Nanobody variants against a PucR helix-turn-helix domain protein

A glutamine on a target helix marked the site, where the nanobody's CDR2 and CDR3 loops converged. The target was a PucR C-terminal helix-turn-helix domain-containing protein from Actinomycetes, possibly a single domain of it. All structures here were computed, so every effect on binding is a prediction rather than a measurement.

Target sequence: MLDVATQFNDVGIFDLNDLGLRVAMAGEPELGTLLVQRYLAPVNVQGDFGTELITTLREYFVAERQIARAARKLGIHPNSMRYRLHRFEEIVDVSLEDPKVLTELWWALEYAYVHQNDVRIAVE

Starting nanobody: EVQLLESGGGLVQPGGSLRLSCAASGRTFSDYTMGWFRQAPGKGREFVATIVSLTEKPYYGDSVKGRFTISRDNSKNTAYLQMNSLRAEDTAVYYCAALDSNNWLVGDSNYYDYWGQGTQVTVSS

Computed backbone of the complex, before any changes:
């Protein structure tokens, strides 16, 4: 238990909910790959703007989808936040009002976060 | 683990067409996202097109959207780039590249693991 919690929580306070989700993601790499290809790959081809959109989406979920709170953390106007979310919907051809989309997008963002350090190390 | 060989480059007049091929040798071609990048003299590598491994959905750079089509044939371990309505600004060395399927950074040349030697495309009026 403690060894697994340390591995997934980076020496933080152990959280069984976070552990369960990370274990599920590790056990389903084909699903993770499919979802990052579906939701994040089309955004990445937008270059620097695409990187900005990924950051925006992550803050959107952290802010519990409260646009004013996310915009404040990003240092942008709420209208700019709405514009970025709309651009994401257009690029991926989805709606952020769809619970299925929100669930799959959240999974894609979390899966990509778990793998981001390995990718960055390989590139350097 | 994967070796890539491009072919099909050459000299073509504006408005013409070329089809580039990227033959892969090695295991599990279907496990790789395939991309095309190009480099004109004195410039960095520019993203042209990618086709992801699982959904096989293509994505294009803005400068080629509507004119170029990427495809793949996993049974032949080959990716293709059909280039139509060619313009002088398309002149470059075109590189095929392969990226691990779990990597979503498909538009950034810095993240591609395997590269071909390149094939020259020249569009000259």
């Amino acid at each position: 238990m403690l060894d697994v919690a340390t591995q997934f929580n980076d020496v933080g306070i152990f959280d069984l909910n976070d552990l369960g989700l990370r274990v599920a993601m590790a056990g389903e790499p084909e699903l993770g790959t499919l979802l990052v290809q579906r939701y994040l790959a089309p955004v990445n081809v937008q270059g620097d703007f695409g990187t900005e959109l990924i950051t925006t989406l992550r803050e959107y979920f952290v802010a519990e989808r409260q646009i004013a709170r996310a915009a404040r953390k990003l240092g942008i106007h709420p209208n700019s936040m709405r514009y970025r979310l709309h651009r994401f919907e257009e690029i991926v051809d989805v709606s952020l009002e769809d619970p299925k989309v929100l669930t799959e997008l959240w999974w894609a963002l979390e899966y990509a976060y778990v793998h981001q350090n390995d990718v960055r190390i390989a590139v350097e | 683990e994967v070796q890539l060989l491009e072919s099909g480059g050459g000299l073509v007049q504006p408005g013409g067409s070329l089809r580039l091929s990227c033959a892969a040798s090695g295991r599990t071609f279907s496990d790789y996202t395939m991309g095309w990048f190009r480099q004109a003299p004195g410039k960095g590598r520019e993203f042209v097109a990618t086709i992801v491994s699982l959904t096989e959905k293509p994505y294009y750079g803005d400068s080629v959207k509507g004119r170029f089509t990427i495809s793949r044939d996993n049974s032949k371990n080959t990716a293709y780039l059909q280039m139509n309505s060619l313009r002088a600004e398309d002149t470059a060395v075109y590189y095929c590249a392969a990226l691990d399927s779990n990597n979503w950074l498909v538009g950034d040349s810095n993240y591609y693991d395997y590269w071909g030697q390149g094939t020259q495309v020249t569009v000259s009026s």

That glutamine was target Gln37, with numbering sequential along each chain rather than by an antibody scheme. Nearby, binder Phe47 and Tyr59 covered target Val45, while CDR3 ran past target Asn44. Each variant was made from the baseline, the best design at that point.

Variant 1. Thr33Ala in CDR1 was paired with Tyr59Arg in CDR2. The threonine had grazed target Gln37, and the tyrosine had rested on target Pro42 and Val45. Predicted binding was greatly reduced. The nanobody could not be placed reliably. A charge probably suited that nonpolar patch poorly, though the two mutations were not separated.

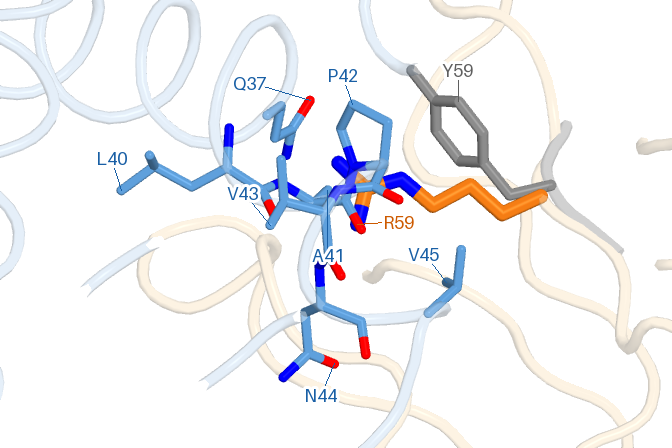
Tyr59Arg overlaid on the earlier pose, with the old side chain gray, the new one orange and target residues, including Pro42 and Val45, blue. Here and below, any dashes link polar atoms that lie close in one sampled model; the discussion ignores those that don't recur across predictions.

Variant 2. Val106Glu replaced a CDR3 residue that lay against target Ala41 and hydrogen-bonded through its backbone to target Asn44. This sharply reduced predicted binding, and no dependable pose emerged. Glutamate may have been costly to strip of water beside an alanine, which could not offset its charge.

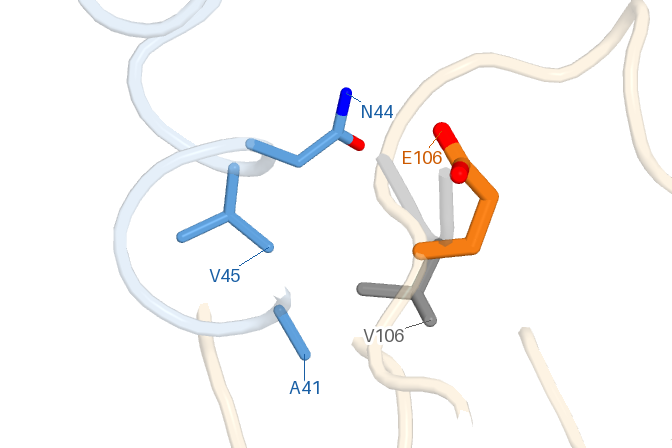
Val106Glu overlaid on the earlier pose, with target Ala41, Asn44 and Val45.

Variant 3. Thr33Asn changed the CDR1 threonine that only brushed target Gln37. Predicted binding improved, and the variant became the baseline. Binder Asn33 formed a hydrogen bond to Gln37, probably because its amide reached farther than the threonine hydroxyl and could pair with the glutamine's own amide.

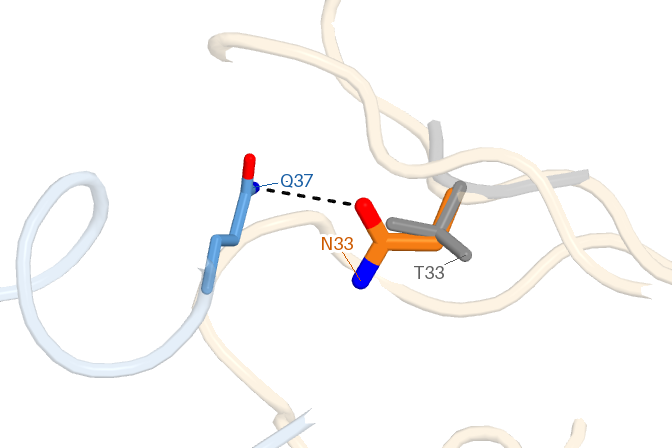
Thr33Asn beside target Gln37.

Variant 4. Asn103Trp put a large ring system at a CDR3 position with no consistent target contact. Predicted binding was strongly reduced, even though the tryptophan met target His115, Gln116, Val119 and Arg120, and binder Asn102 gained a hydrogen bond to target Thr33. These added contacts did not explain the loss.

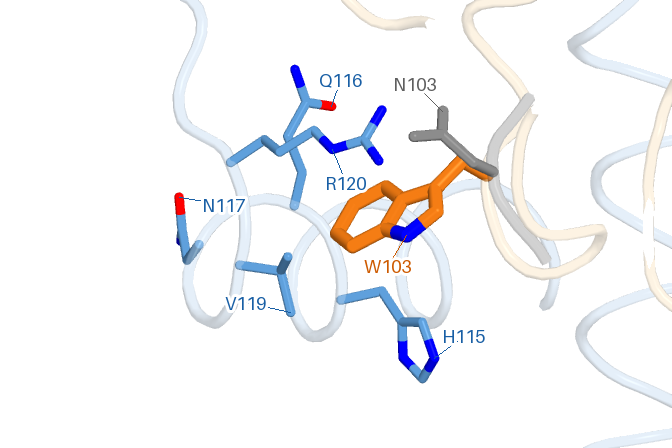
Asn103Trp with target His115, Gln116, Val119 and Arg120.

Variant 5. Val52Thr in CDR2 came with Gly107Asp in CDR3. The valine had leaned on target Gln37, and the glycine backbone had hydrogen-bonded to target Asn44. The pair greatly reduced predicted binding. Thr52 still touched Gln37, while Asp107 bonded to Asn44 and met target Val45. Binder Thr55 and Tyr59 gained contacts, but binder Phe47 lost Val45, and binder Val106 lost both target Ala41 and its backbone bond to Asn44. A side chain at 107 may have displaced its neighbors, although Val52Thr could also have contributed.

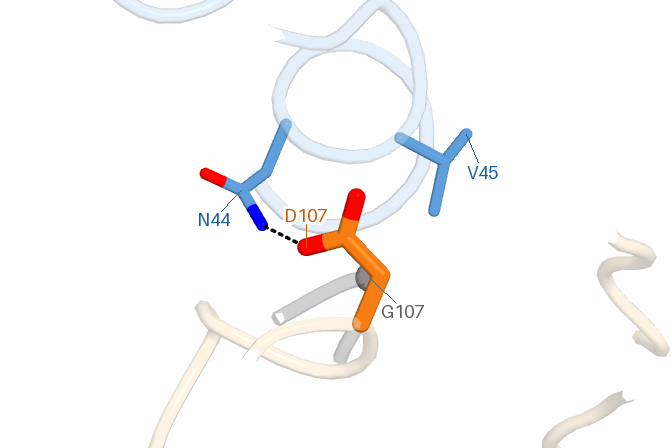
Gly107Asp with target Asn44 and Val45.

Variant 6. Asp108Trp altered a CDR3 residue in marginal contact with target Asn44. Predicted binding was much reduced, and the arrangement of the complex became uncertain. The faint original contact offered little explanation; perhaps the loop needed the aspartate or could not accommodate the bulk.

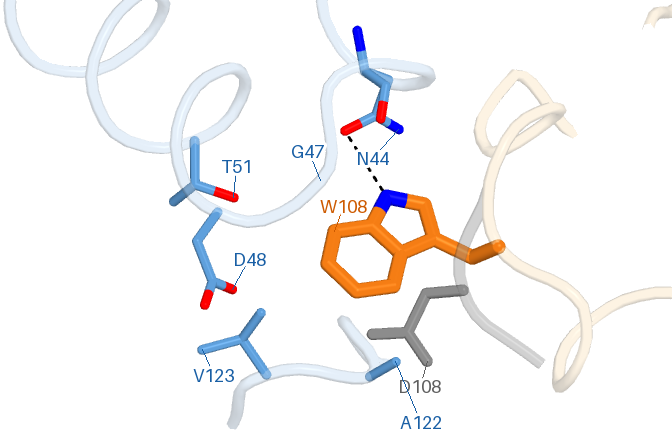
Asp108Trp with target Asn44, Gly47, Asp48 and Thr51.

Variant 7. Trp104Tyr exchanged the CDR3 aromatic lodged among target Val36, Leu40, Asn44, Ile54 and Ala112. The result was improved predicted binding, so Tyr104 joined Asn33 in the baseline. Tyrosine touched the same residues, leaving the gain unexplained by contacts alone. Its smaller ring may have fitted this largely hydrophobic pocket more comfortably.

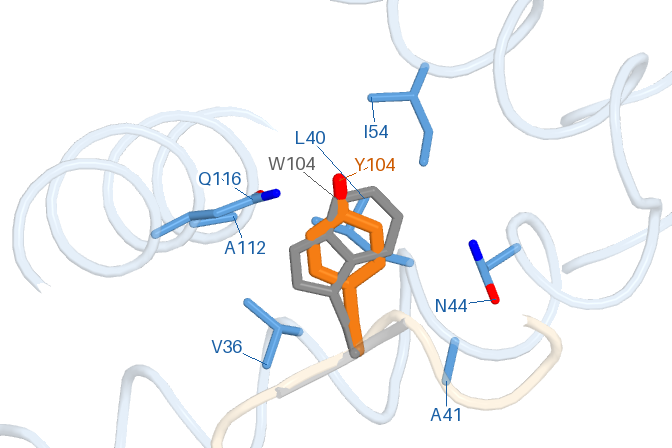
Trp104Tyr among target Val36, Leu40, Asn44, Ile54 and Ala112.

Variant 8. Ser101Gly and Leu105Arg were made together in CDR3. The serine backbone had hydrogen-bonded to target Gln37, and the leucine had lain against target Asn44. Predicted binding improved, and both mutations were carried forward. Gly101 kept the backbone bond. Arg105 stayed against Asn44 while adding a hydrogen bond to the backbone of target Gln116 and a salt bridge to target Asp118. Binder Asn102 and Asn103 also engaged Gln116, with Asn102 leaving target Thr33. Arginine's reach and positive charge offered a likely explanation, but its effect was not isolated from the glycine's.

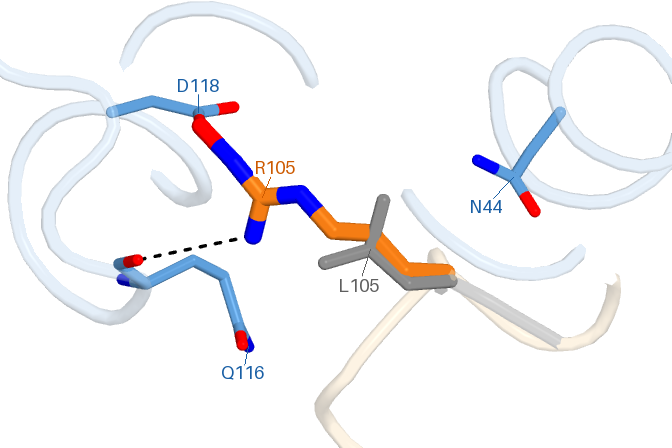
Leu105Arg with target Asn44, Gln116 and Asp118.

Variant 9. Tyr104Gln replaced the pocket tyrosine, which in this baseline also touched target Gln116 and hydrogen-bonded to target Asp118. A large reduction in predicted binding followed. Glutamine retained only target Leu40. Binder Arg105 lost target Asn44 and the salt bridge, and binder Leu54 no longer nestled against target Gln37, though binder Asn102 regained target Thr33. A flexible polar chain probably could not fill the pocket and steady the loop as a ring had.

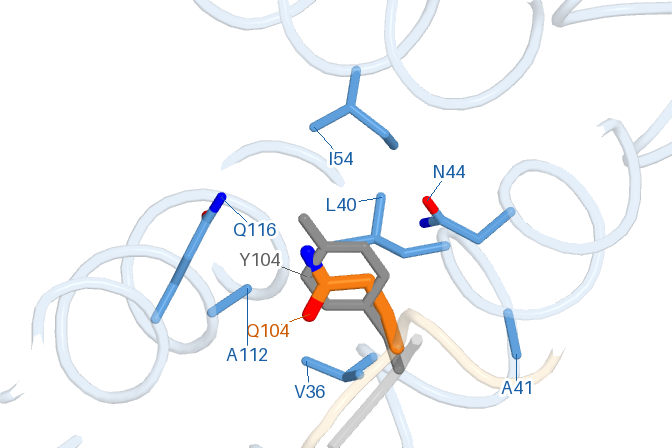
Tyr104Gln among target Val36, Leu40, Ile54, Ala112 and Gln116.

Variant 10. Ser53Phe in CDR2 was combined with Asp108Pro in CDR3. The serine had hydrogen-bonded to target Gln37, while the aspartate had skimmed target Asn44. Predicted binding was severely reduced, with no trustworthy placement of the nanobody. Phenylalanine could not supply the serine's hydrogen bond, and proline restricts the backbone, so either might have been responsible.

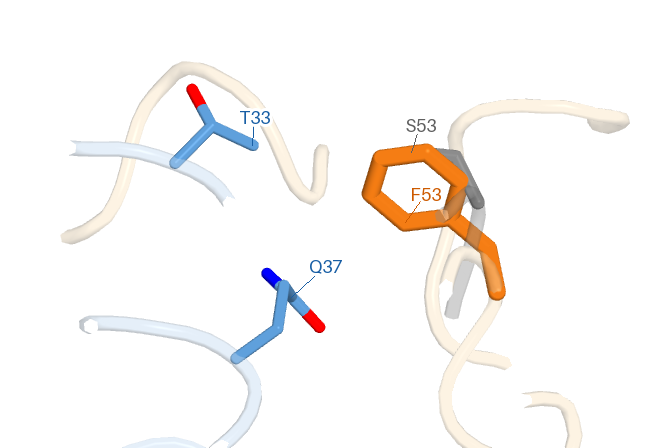
Ser53Phe with target Thr33 and Gln37.

Variant 11. Ser53Gln and Leu54His changed adjacent CDR2 residues. Both had hydrogen-bonded to target Gln37, the leucine through its backbone, and the leucine had also covered target Thr33, Leu34 and Gln37. Together they reduced predicted binding. The new residues kept those contacts, and His54 added a hydrogen bond to target Glu30. However, binder Asn33 lost its bond to Gln37, and binder Asn103 and Tyr104 lost their packing with target Gln116. The larger side chains may have shifted the nanobody's seating.

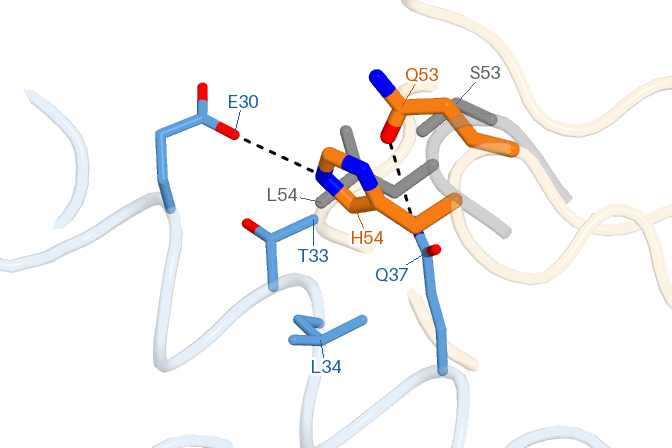
Ser53Gln and Leu54His with target Glu30, Thr33, Leu34 and Gln37.

Variant 12. Asn102Gly accompanied Arg105Gly in CDR3. The asparagine had touched target Tyr111 and bonded through its backbone to target Gln116; the arginine had engaged target Asn44, Gln116 and Asp118. Predicted binding was greatly reduced. Both glycines made only glancing contacts, and binder Tyr104 lost target Val36 and its bond to Asp118, although binder Asp100 gained a hydrogen bond to target His115. The missing side chains and a looser loop were both plausible causes.

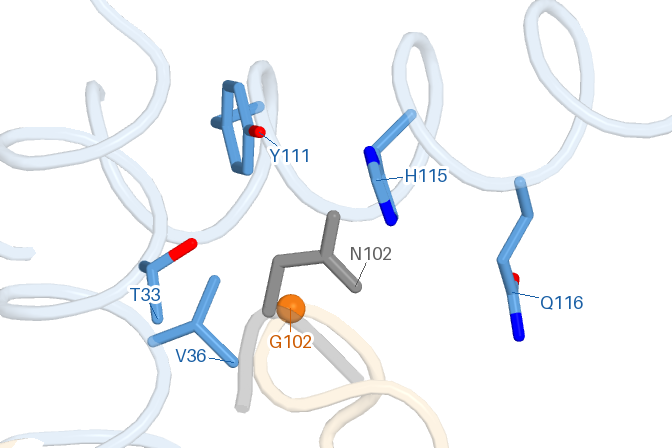
Asn102Gly with target Thr33, Val36, Tyr111, His115 and Gln116.

Variant 13. Leu54Ser substituted a small polar residue for the CDR2 leucine lying across target Thr33, Leu34 and Gln37. On its own, it strongly reduced predicted binding. Serine kept the backbone bond to Gln37 and bonded to it through its side chain too, but the leucine's packing vanished, as did that of binder Asn103 with target Gln116. The added hydrogen bond apparently could not replace the buried nonpolar surface.

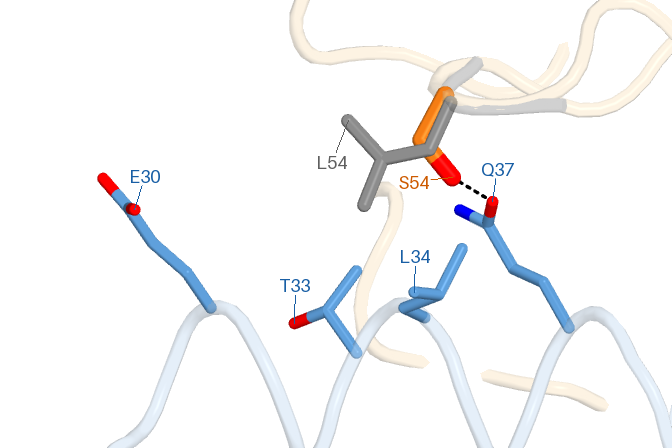
Leu54Ser with target Glu30, Thr33, Leu34 and Gln37.

Variant 14. Tyr59Leu replaced the CDR2 ring resting on target Pro42 and Val45. Predicted binding was essentially unchanged, and the baseline kept tyrosine. Leucine covered the same residues and also reached target Ala41, suggesting that this patch needed nonpolar contact but not necessarily an aromatic ring.

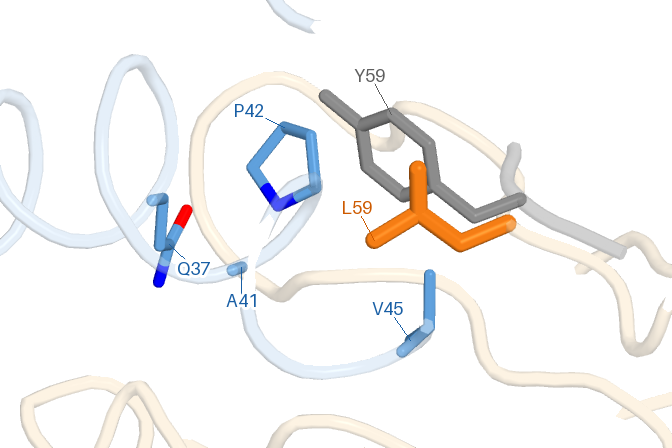
Tyr59Leu with target Ala41, Pro42 and Val45.

Variant 15. Leu54Ile moved the branch point of the side chain covering target Thr33, Leu34 and Gln37. It left predicted binding about unchanged and was not carried forward. Isoleucine preserved those contacts and the backbone bond to Gln37, while binder Asn102 picked up target Thr33. Set beside the serine result, this suggested that hydrophobic bulk mattered more here than exact shape.

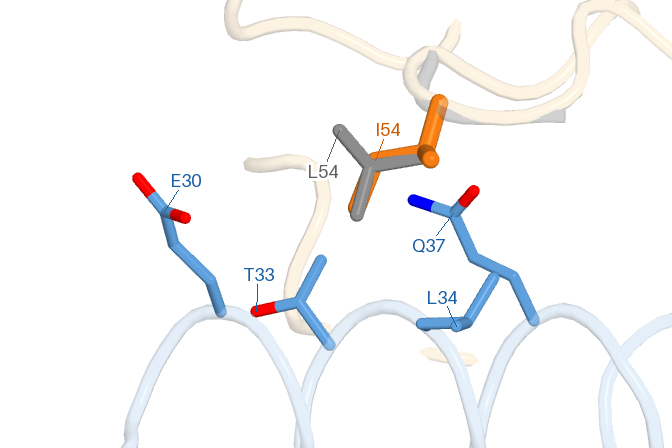
Leu54Ile with target Glu30, Thr33, Leu34 and Gln37.

Variant 16. Tyr104Phe was paired with Gly107Phe. The tyrosine had filled the pocket and hydrogen-bonded to target Asp118, and the glycine backbone had bonded to target Asn44. Predicted binding was sharply reduced, and no reliable complex was obtained. Phenylalanine at 104 kept a ring but lacked the hydroxyl. Crowding at 107 would also fit variant 5, although neither variant tested that position alone.

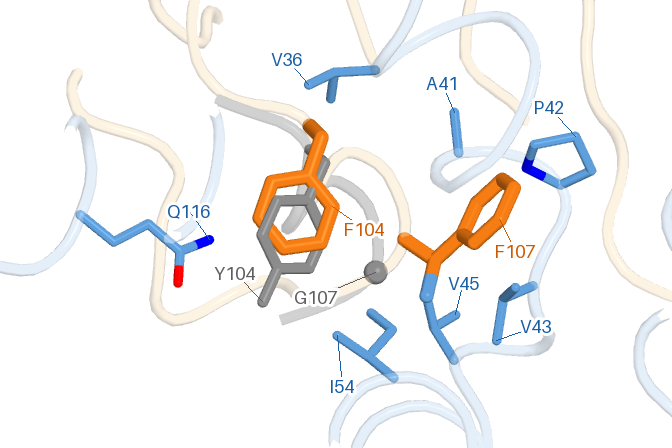
Tyr104Phe and Gly107Phe with target Val36, Ala41, Val45, Ile54 and Gln116.

Variant 17. Tyr104Lys and Arg105Met changed the pocket tyrosine and the neighboring arginine that formed the salt bridge to target Asp118. Predicted binding was heavily reduced, leaving the nanobody's position in doubt. Putting a charge in a hydrophobic pocket and removing the charge beside Asp118 could each have contributed.

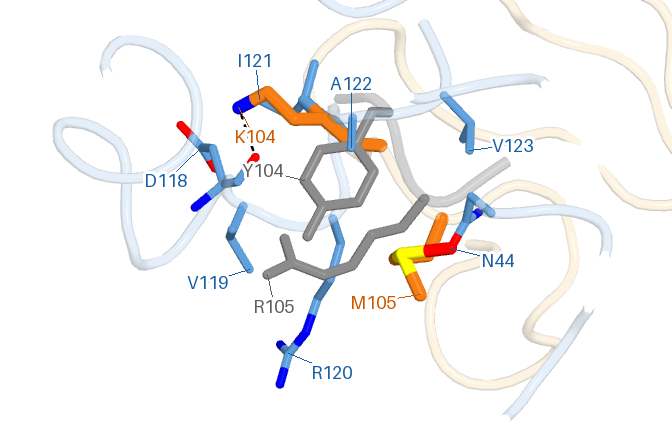
Tyr104Lys and Arg105Met with target Asn44, Asp118, Val119 and Arg120.

The best design was variant 8, carrying Thr33Asn, Ser101Gly, Trp104Tyr and Leu105Arg. Its predicted binding was greatly improved over the start, and its interface was modeled with confidence.

Final nanobody: EVQLLESGGGLVQPGGSLRLSCAASGRTFSDYNMGWFRQAPGKGREFVATIVSLTEKPYYGDSVKGRFTISRDNSKNTAYLQMNSLRAEDTAVYYCAALDGNNYRVGDSNYYDYWGQGTQVTVSS

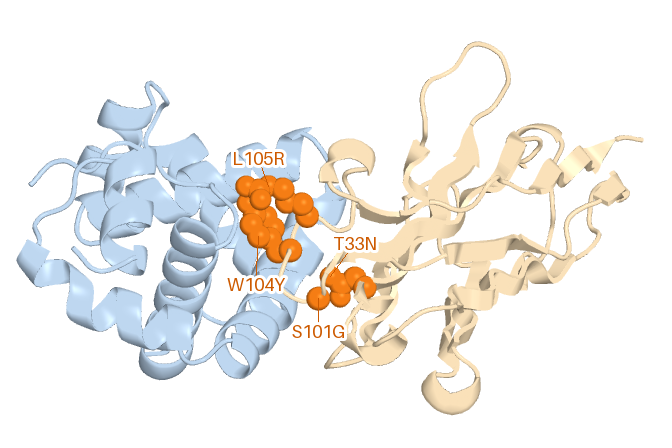
The final complex, with the target pale blue, the binder pale orange and side chains that differ from the start as orange spheres.

Overall, the predictions favored a binder that surrounded target Gln37 with compact hydrogen-bonding partners: the side chains of Asn33 and Ser53 and the backbones of Leu54 and Gly101. They favored nonpolar cover on either side, with leucine or isoleucine at binder position 54 over target Thr33 and Leu34, and tyrosine or leucine at binder position 59 over target Pro42 and Val45.

In CDR3, they favored an aromatic at 104, preferably tyrosine, in the pocket lined by target Val36, Leu40, Ile54 and Ala112. The preferred loop also placed Arg105 beside target Asp118, Asn102 and Asn103 against target Gln116, and the backbones of Val106 and Gly107 against target Asn44.

The predictions argued against serine at binder position 54, glutamine at 104, glutamate at 106 and tryptophan at 103 or 108. Larger residues at 53 and 107, positive charges at 59 and 104, and removal of Arg105 also fared poorly, though only in paired mutations. New hydrogen bonds did not improve predicted binding when they came at the expense of the established hydrophobic contacts.